The target was the HipA N-terminal subdomain 1 domain-containing protein from Fibrobacter.

Target sequence: MNSHKIRSACVFYNNILAGYLLQNSRSYTFLYDSNYVVSQNPSIALDMPKKKRLFRSSYLFPYFQGLLPEGANKAFYCERLGIKRTDKFAMLLNLASHETIGAVTIRERSH

Starting nanobody (the binder), numbered sequentially along the chain: EVQLVESGGGVVQPGGSLRLSCAASGSSISNAIMAWYRQAPGKQRELVALIDYNGVTESADSVKGRFTISRVNAKDTVYLQMNSLRPEDTALYYCYMLLVRGGGSSQYWGQGTLVTVSS

Predicted structure:
Amino acid sequence: MNSHKIRSACVFYNNILAGYLLQNSRSYTFLYDSNYVVSQNPSIALDMPKKKRLFRSSYLFPYFQGLLPEGANKAFYCERLGIKRTDKFAMLLNLASHETIGAVTIRERSH
Amino acid sequence: EVQLVESGGGVVQPGGSLRLSCAASGSSISNAIMAWYRQAPGKQRELVALIDYNGVTESADSVKGRFTISRVNAKDTVYLQMNSLRPEDTALYYCYMLLVRGGGSSQYWGQGTLVTVSS
Repeated sequence: MNSHKIRSACVFYNNILAGYLLQNSRSYTFLYDSNYVVSQNPSIALDMPKKKRLFRSSYLFPYFQGLLPEGANKAFYCERLGIKRTDKFAMLLNLASHETIGAVTIRERSH
Repeated sequence: EVQLVESGGGVVQPGGSLRLSCAASGSSISNAIMAWYRQAPGKQRELVALIDYNGVTESADSVKGRFTISRVNAKDTVYLQMNSLRPEDTALYYCYMLLVRGGGSSQYWGQGTLVTVSS
């Protein structure tokens, strides 16, 4: 069975590994890295305090949704990249893989 | 090829205990986040517990105080100790591995082991 709807990415805050974003079917999980939790680095979002560590949601967490393009830019990027406009995870990986979107970089580490 | 093999499932009475094991082959678990997920009939697969490469654990609220995840890296094995079992814990339990290496990460799933809690 191909698990193409179960995906993961490493989330970096100011180039420091902050945690892991997972998509399992139509749900999302965010887990702070334990080294990040004990560091002096801030929570990545106000509604995602790092001391809680683990977050689950049926929708992409608002912080990450705010990194995504809207309107004509969304249509342009999705068409150019061959990504469905409803596939927020794929959009996030392709657009937030560079340090130019806030303080957060999102990378799919593959081997 | 990385493979995860679960064992230890079975039929148990309410209030009983079971210990699940997940043996990894094809890679060390030392740099992995290990977890147990479960899926009951008609429900979505849900996270039960996880343990990261530093040994720090997190559990679903529904199992806190009853289930304990642990790892023995020398054996490449992860365990789930399940105490005070309830009928709602009946599910297919899956081992999950998020392998984090310097150059990449990968996900692996086991085939699952069935836990049935009934009189």

All structures and outcomes here were computed, not measured, with each predicted complex judged at its interface.

## Candidate 1: Y53L, T57E, R101S

With Y53L, T57E and R101S, predicted affinity decreased sharply, and no reliable binding pose emerged. Y53 in the binder's CDR2 had hydrogen-bonded to target Y20 and D33, which a leucine side chain cannot do. R101 in CDR3 had bonded to target H111, while T57 had made no consistent contact. The effects of these mutations could not be separated, and the starting design was kept.

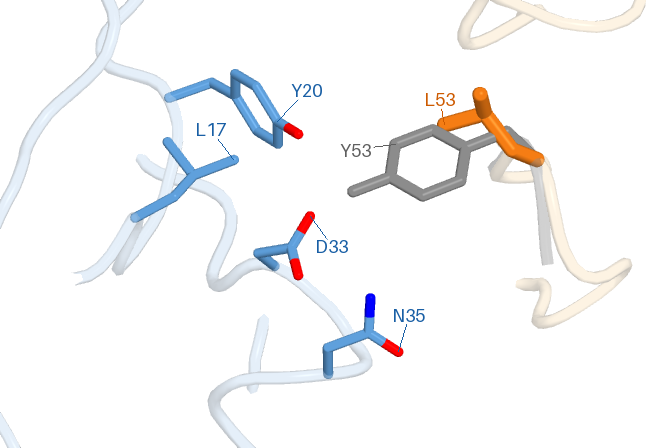
Y53L overlaid on the earlier pose near target Y20 and D33, with the old side chain gray, the new one orange and target residues blue. In every panel, a dashed line is a polar contact in that particular model; the description keeps to bonds found in a majority of the models.

## Candidate 2: G102R

G102R in CDR3 left predicted affinity essentially unchanged and was not kept. The glycine had no consistent partner, and the arginine only grazed target S110. Elsewhere, binder R45 gained a backbone hydrogen bond to target N24, while binder Y53 lost its bond to target Y20, suggesting that this bond was dispensable.

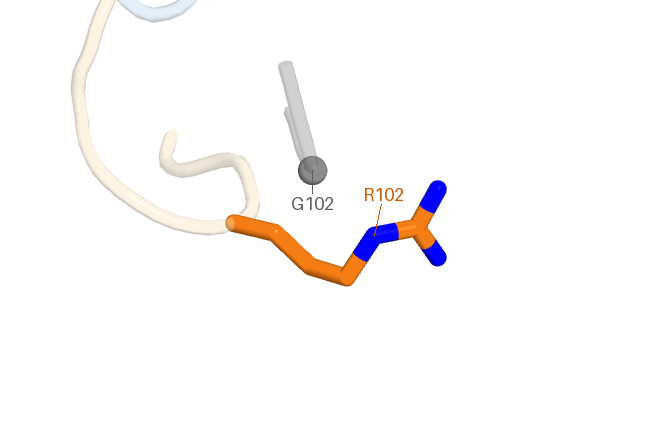
G102R, with no target residue near enough to be drawn.

## Candidate 3: I33F, L50N, Y53R

The candidate carrying I33F, L50N and Y53R was predicted to bind far worse, and its placement was uncertain. Binder I33 in CDR1 had rested against target Y20 and L31, and binder L50 in CDR2 against the same leucine. Added bulk at 33 or polarity at 50 may have disturbed this hydrophobic patch, though replacing Y53 could equally have been responsible.

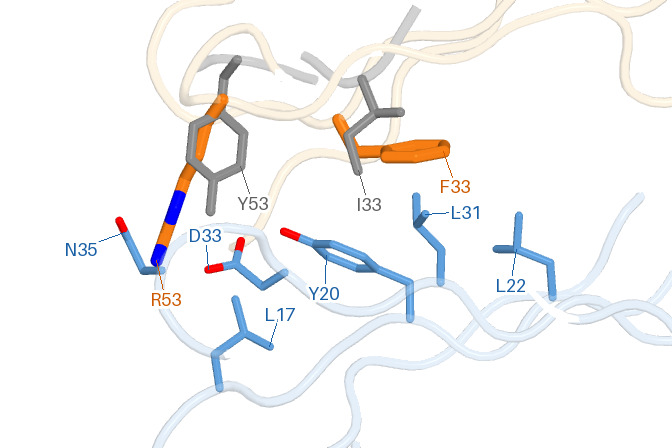
Y53R and I33F near target Y20, L31 and D33.

## Candidate 4: V100I

V100I was level with the starting design by the score and was not adopted. Both side chains lay against target Y20, so the extra methylene in CDR3 preserved a hydrophobic contact without finding a new partner.

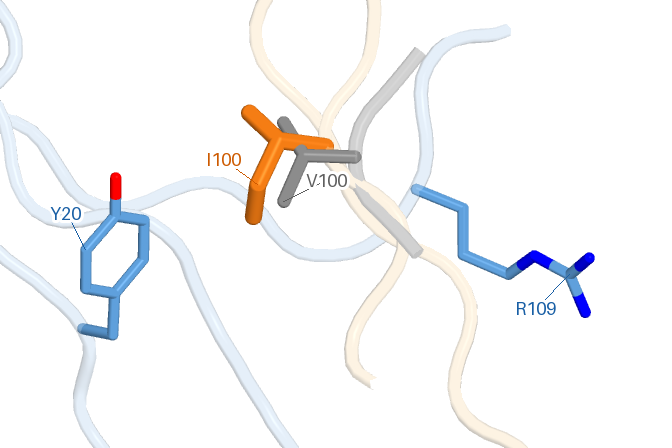
V100I beside target Y20 and R109.

## Candidate 5: D52S, Y53Q

D52S with Y53Q made the modelled interaction much weaker, leaving no dependable pose. Binder D52 had formed a hydrogen bond to target S34 and a salt bridge with target R53. Serine removed the charge needed for that bridge, while glutamine removed the neighboring aromatic ring. Either loss could have undermined the hold of CDR2.

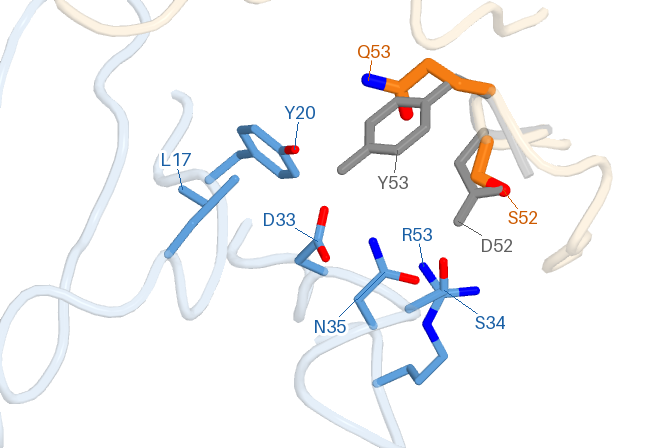
Y53Q and D52S overlaid on the earlier pose, near target Y20, D33, S34 and R53.

## Candidate 6: Y53F

Y53F alone brought a large decrease in predicted affinity, and the binder could not be placed with confidence. Phenylalanine kept the ring and lacked only the hydroxyl that had bonded to target Y20 and D33. Since candidate 2 had tolerated losing the Y20 bond, the bond to the D33 carboxylate was probably the more valuable one.

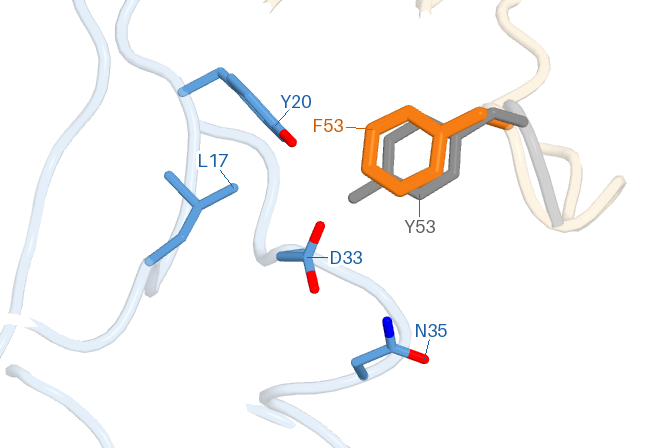
Y53F near target Y20, D33 and N35.

## Candidate 7: L50R

L50R was far inferior by the score and gave no trustworthy pose. It put a long, charged side chain where the binder's leucine had met target L31. Burying a charge against a nonpolar surface is costly, which plausibly explained the result. The starting sequence remained the best design so far.

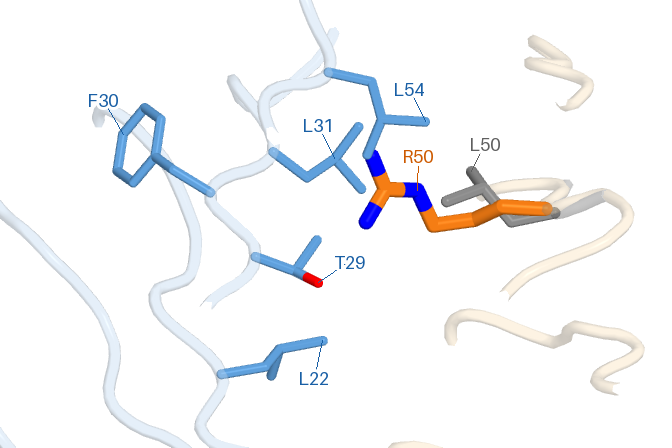
L50R overlaid on the earlier pose, near target L22, L31 and L54.

## Candidate 8: A32S, S106T, Q107N

Predicted affinity increased with A32S, S106T and Q107N, and this candidate became the best design so far. In the binder's CDR3, Q107 had touched target I6 and hydrogen-bonded to its backbone. The shorter asparagine kept that bond and added one to target S8, while binder Y96 came to rest on target I6.

Binder position 32 stayed free of consistent contacts, and T106 only brushed target H111. A better-placed amide at 107 was therefore the likeliest explanation, although no candidate isolated it.

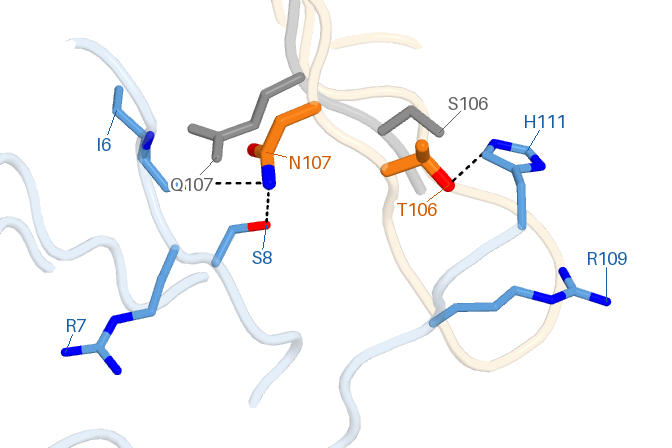
Q107N and S106T near target I6, S8 and H111.

## Candidate 9: Y53V, R101L, G104Y

The combination of Y53V, R101L and G104Y was predicted to bind worse than candidate 8 and was dropped. Valine gave up the tyrosine's bonds to target Y20 and D33, and leucine lost the arginine's faint contact with target R109 and H111. The new tyrosine in CDR3 lay against target R107, E108 and R109, more extensively than glycine had, but evidently did not compensate. A pose survived here, so Y53 seemed helpful without being required for docking in every background.

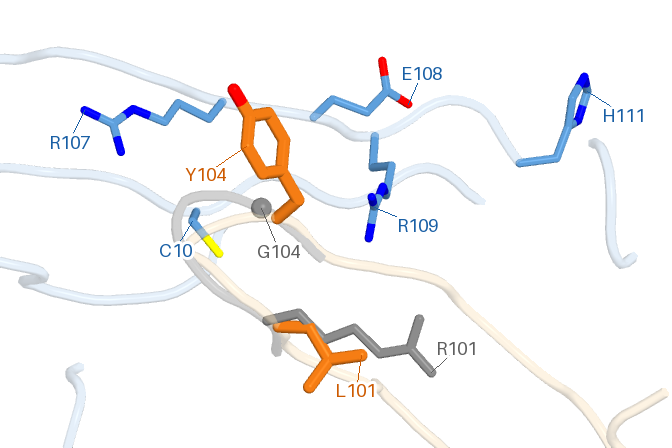
G104Y and R101L near target R107, E108, R109 and H111.

## Candidate 10: S105L

The modelled interaction got stronger with S105L, which was carried forward. The binder's serine had hydrogen-bonded to target S8. Leucine instead lay across the target strand at S8, A9 and C10, and its backbone bonded to that of target E108. Binder L47 also gained contact with target R56. Covering the strand with a sizeable nonpolar side chain appeared to be worth more than the serine's polar bond.

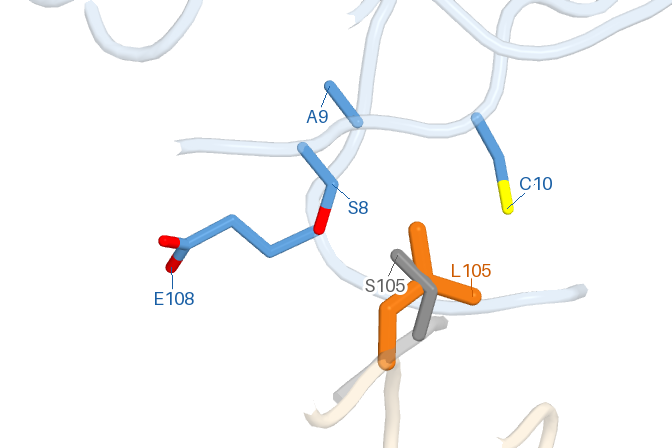
S105L beside target S8, A9, C10 and E108.

## Candidate 11: L50G, D52E, N107S

L50G, D52E and N107S together decreased predicted affinity greatly relative to candidate 10, with no reliable pose. Glycine removed the side chain that had covered target L31. Glutamate kept the negative charge but moved it outward, perhaps spoiling the geometry with target S34 and R53. Serine lacked the amide that had engaged target I6 and S8. Any of these could have contributed.

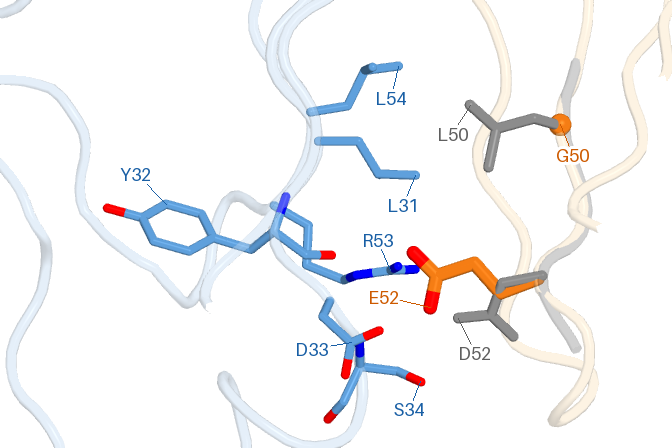
D52E and L50G overlaid on the earlier pose, near target L31, S34 and R53.

## Candidate 12: V100I, G102R

Paired, V100I and G102R were superior to candidate 10 by the score, giving a new best design so far. Binder V100 had by then only skimmed target Y20 and S110, and isoleucine restored packing against Y20. R102 kept the glycine's backbone hydrogen bond to target H111 and also leaned against that residue. Framework Q44 gained contact with target R26.

Each mutation had been neutral alone in the starting design. Their benefit may have depended on each other or on the intervening changes to CDR3.

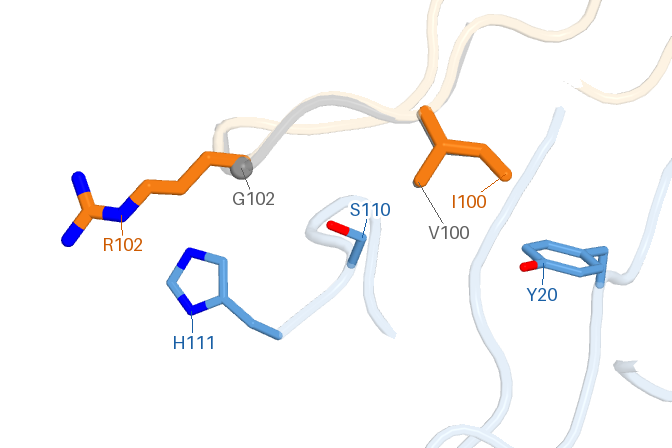
G102R and V100I near target Y20, S110 and H111.

## Candidate 13: E58Q, Y96H, G104F

With E58Q, Y96H and G104F, the binder was predicted to bind worse than candidate 12. Glutamine at 58 in CDR2 still touched target R53 and L54 but, being neutral, lost the salt bridge to R53. H96 kept the contact with target I6, and F104 lay against target R109 and H111, where glycine had made only glancing contacts. The binder also lost the contacts of Q44 with target R26 and L47 with target R56, and the bond from N107 to the target's I6 backbone.

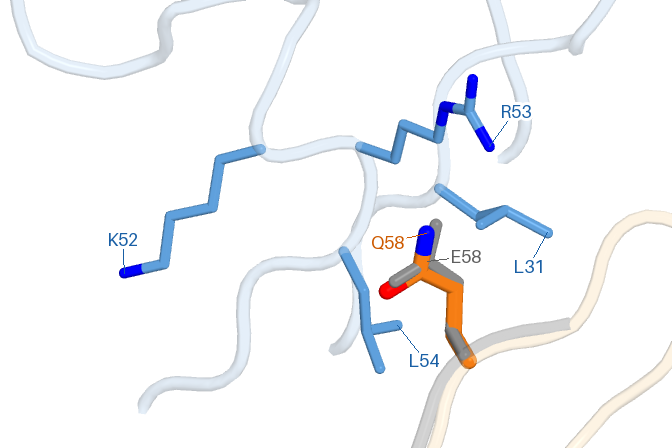
E58Q beside target R53 and L54.

## Candidate 14: S59K, Y96H, G103H

S59K, Y96H and G103H made the modelled interaction about as strong as in candidate 12, which was retained. K59 lost the serine's marginal contact with target L54, H103 grazed target R109 as glycine had, and H96 again met target I6. The Q44 contact and the N107 bond to the I6 backbone disappeared here too, at no net cost. That pointed toward E58Q or G104F as the cause of the previous candidate's decline.

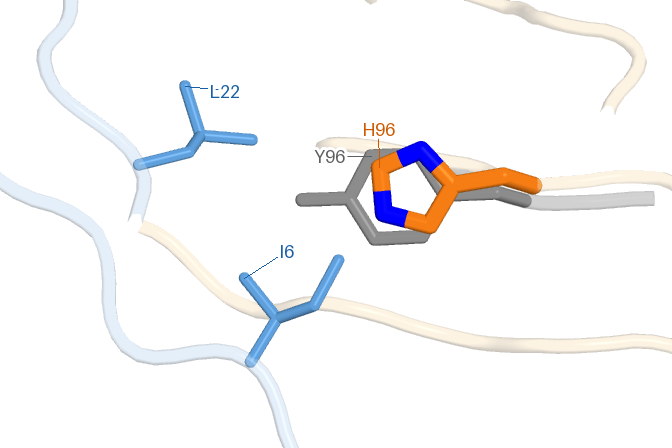
Y96H near target I6 and L22.

## Candidate 15: L50F

Predicted affinity decreased with L50F, and the mutation was discarded. Leucine had touched target L31, whereas the larger ring also reached target L22, T29 and L54. However, binder E58 lost its salt bridge with target R53. The ring may have shifted CDR2 enough to break that pairing, so broader contact did not amount to a better fit.

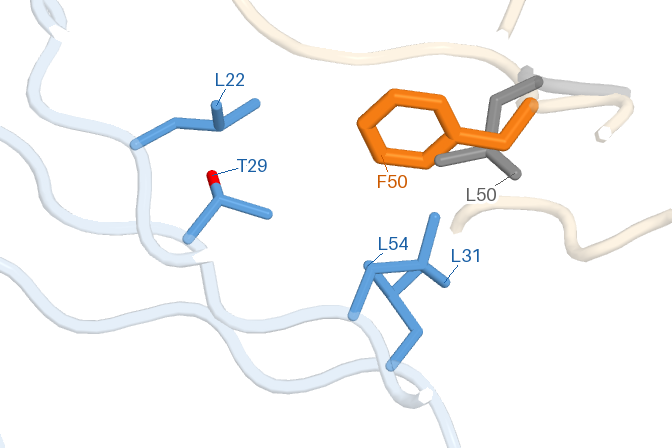
L50F among target L22, T29, L31 and L54.

## Candidate 16: I33M, G104E, L105V

The candidate with I33M, G104E and L105V was predicted to bind much worse and had no well-defined pose. Flexible methionine replaced the branched isoleucine against target Y20 and L31, and glutamate introduced a negative charge near target E108. Valine shortened the side chain that had spanned target S8, A9, C10 and Y20. Each was a plausible liability, but none was tested alone.

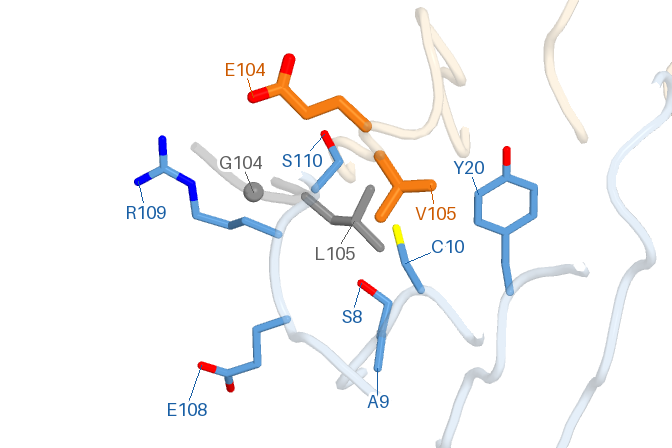
L105V and G104E near target S8, A9, C10, Y20 and E108.

## The resulting design

Candidate 12 was the best overall, carrying A32S, V100I, G102R, S105L, S106T and Q107N. It was predicted to bind far better than the starting nanobody, with a confidently modelled interface.

Final sequence: EVQLVESGGGVVQPGGSLRLSCAASGSSISNSIMAWYRQAPGKQRELVALIDYNGVTESADSVKGRFTISRVNAKDTVYLQMNSLRPEDTALYYCYMLLIRRGGLTNYWGQGTLVTVSS

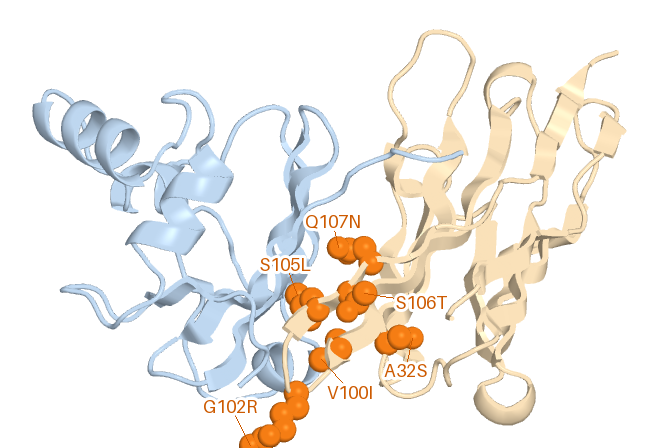
The final complex, with the target pale blue, the binder pale orange and the side chains that differ from the start as orange spheres.

## What the target favored

The predictions favored a polar CDR2, with binder D52 and E58 supplying negative charge to target R53, the Y53 hydroxyl bonding to target D33, and N54 bonding to target S34 and N35. Beside it, they favored medium-sized aliphatic side chains, with binder I33, L50, L98 and I100 covering target Y20 and L31.

In CDR3, the preferred arrangement placed leucine at 105 across target S8 to C10, asparagine at 107 by target I6 and S8, and arginine at 102 against target H111. Only the leucine's benefit was shown in isolation.

The clearest changes to avoid were removing the hydroxyl at binder position 53 and putting arginine or phenylalanine at 50. Replacing I33, D52, E58 or G104 also accompanied weaker predicted binding, though always alongside other mutations.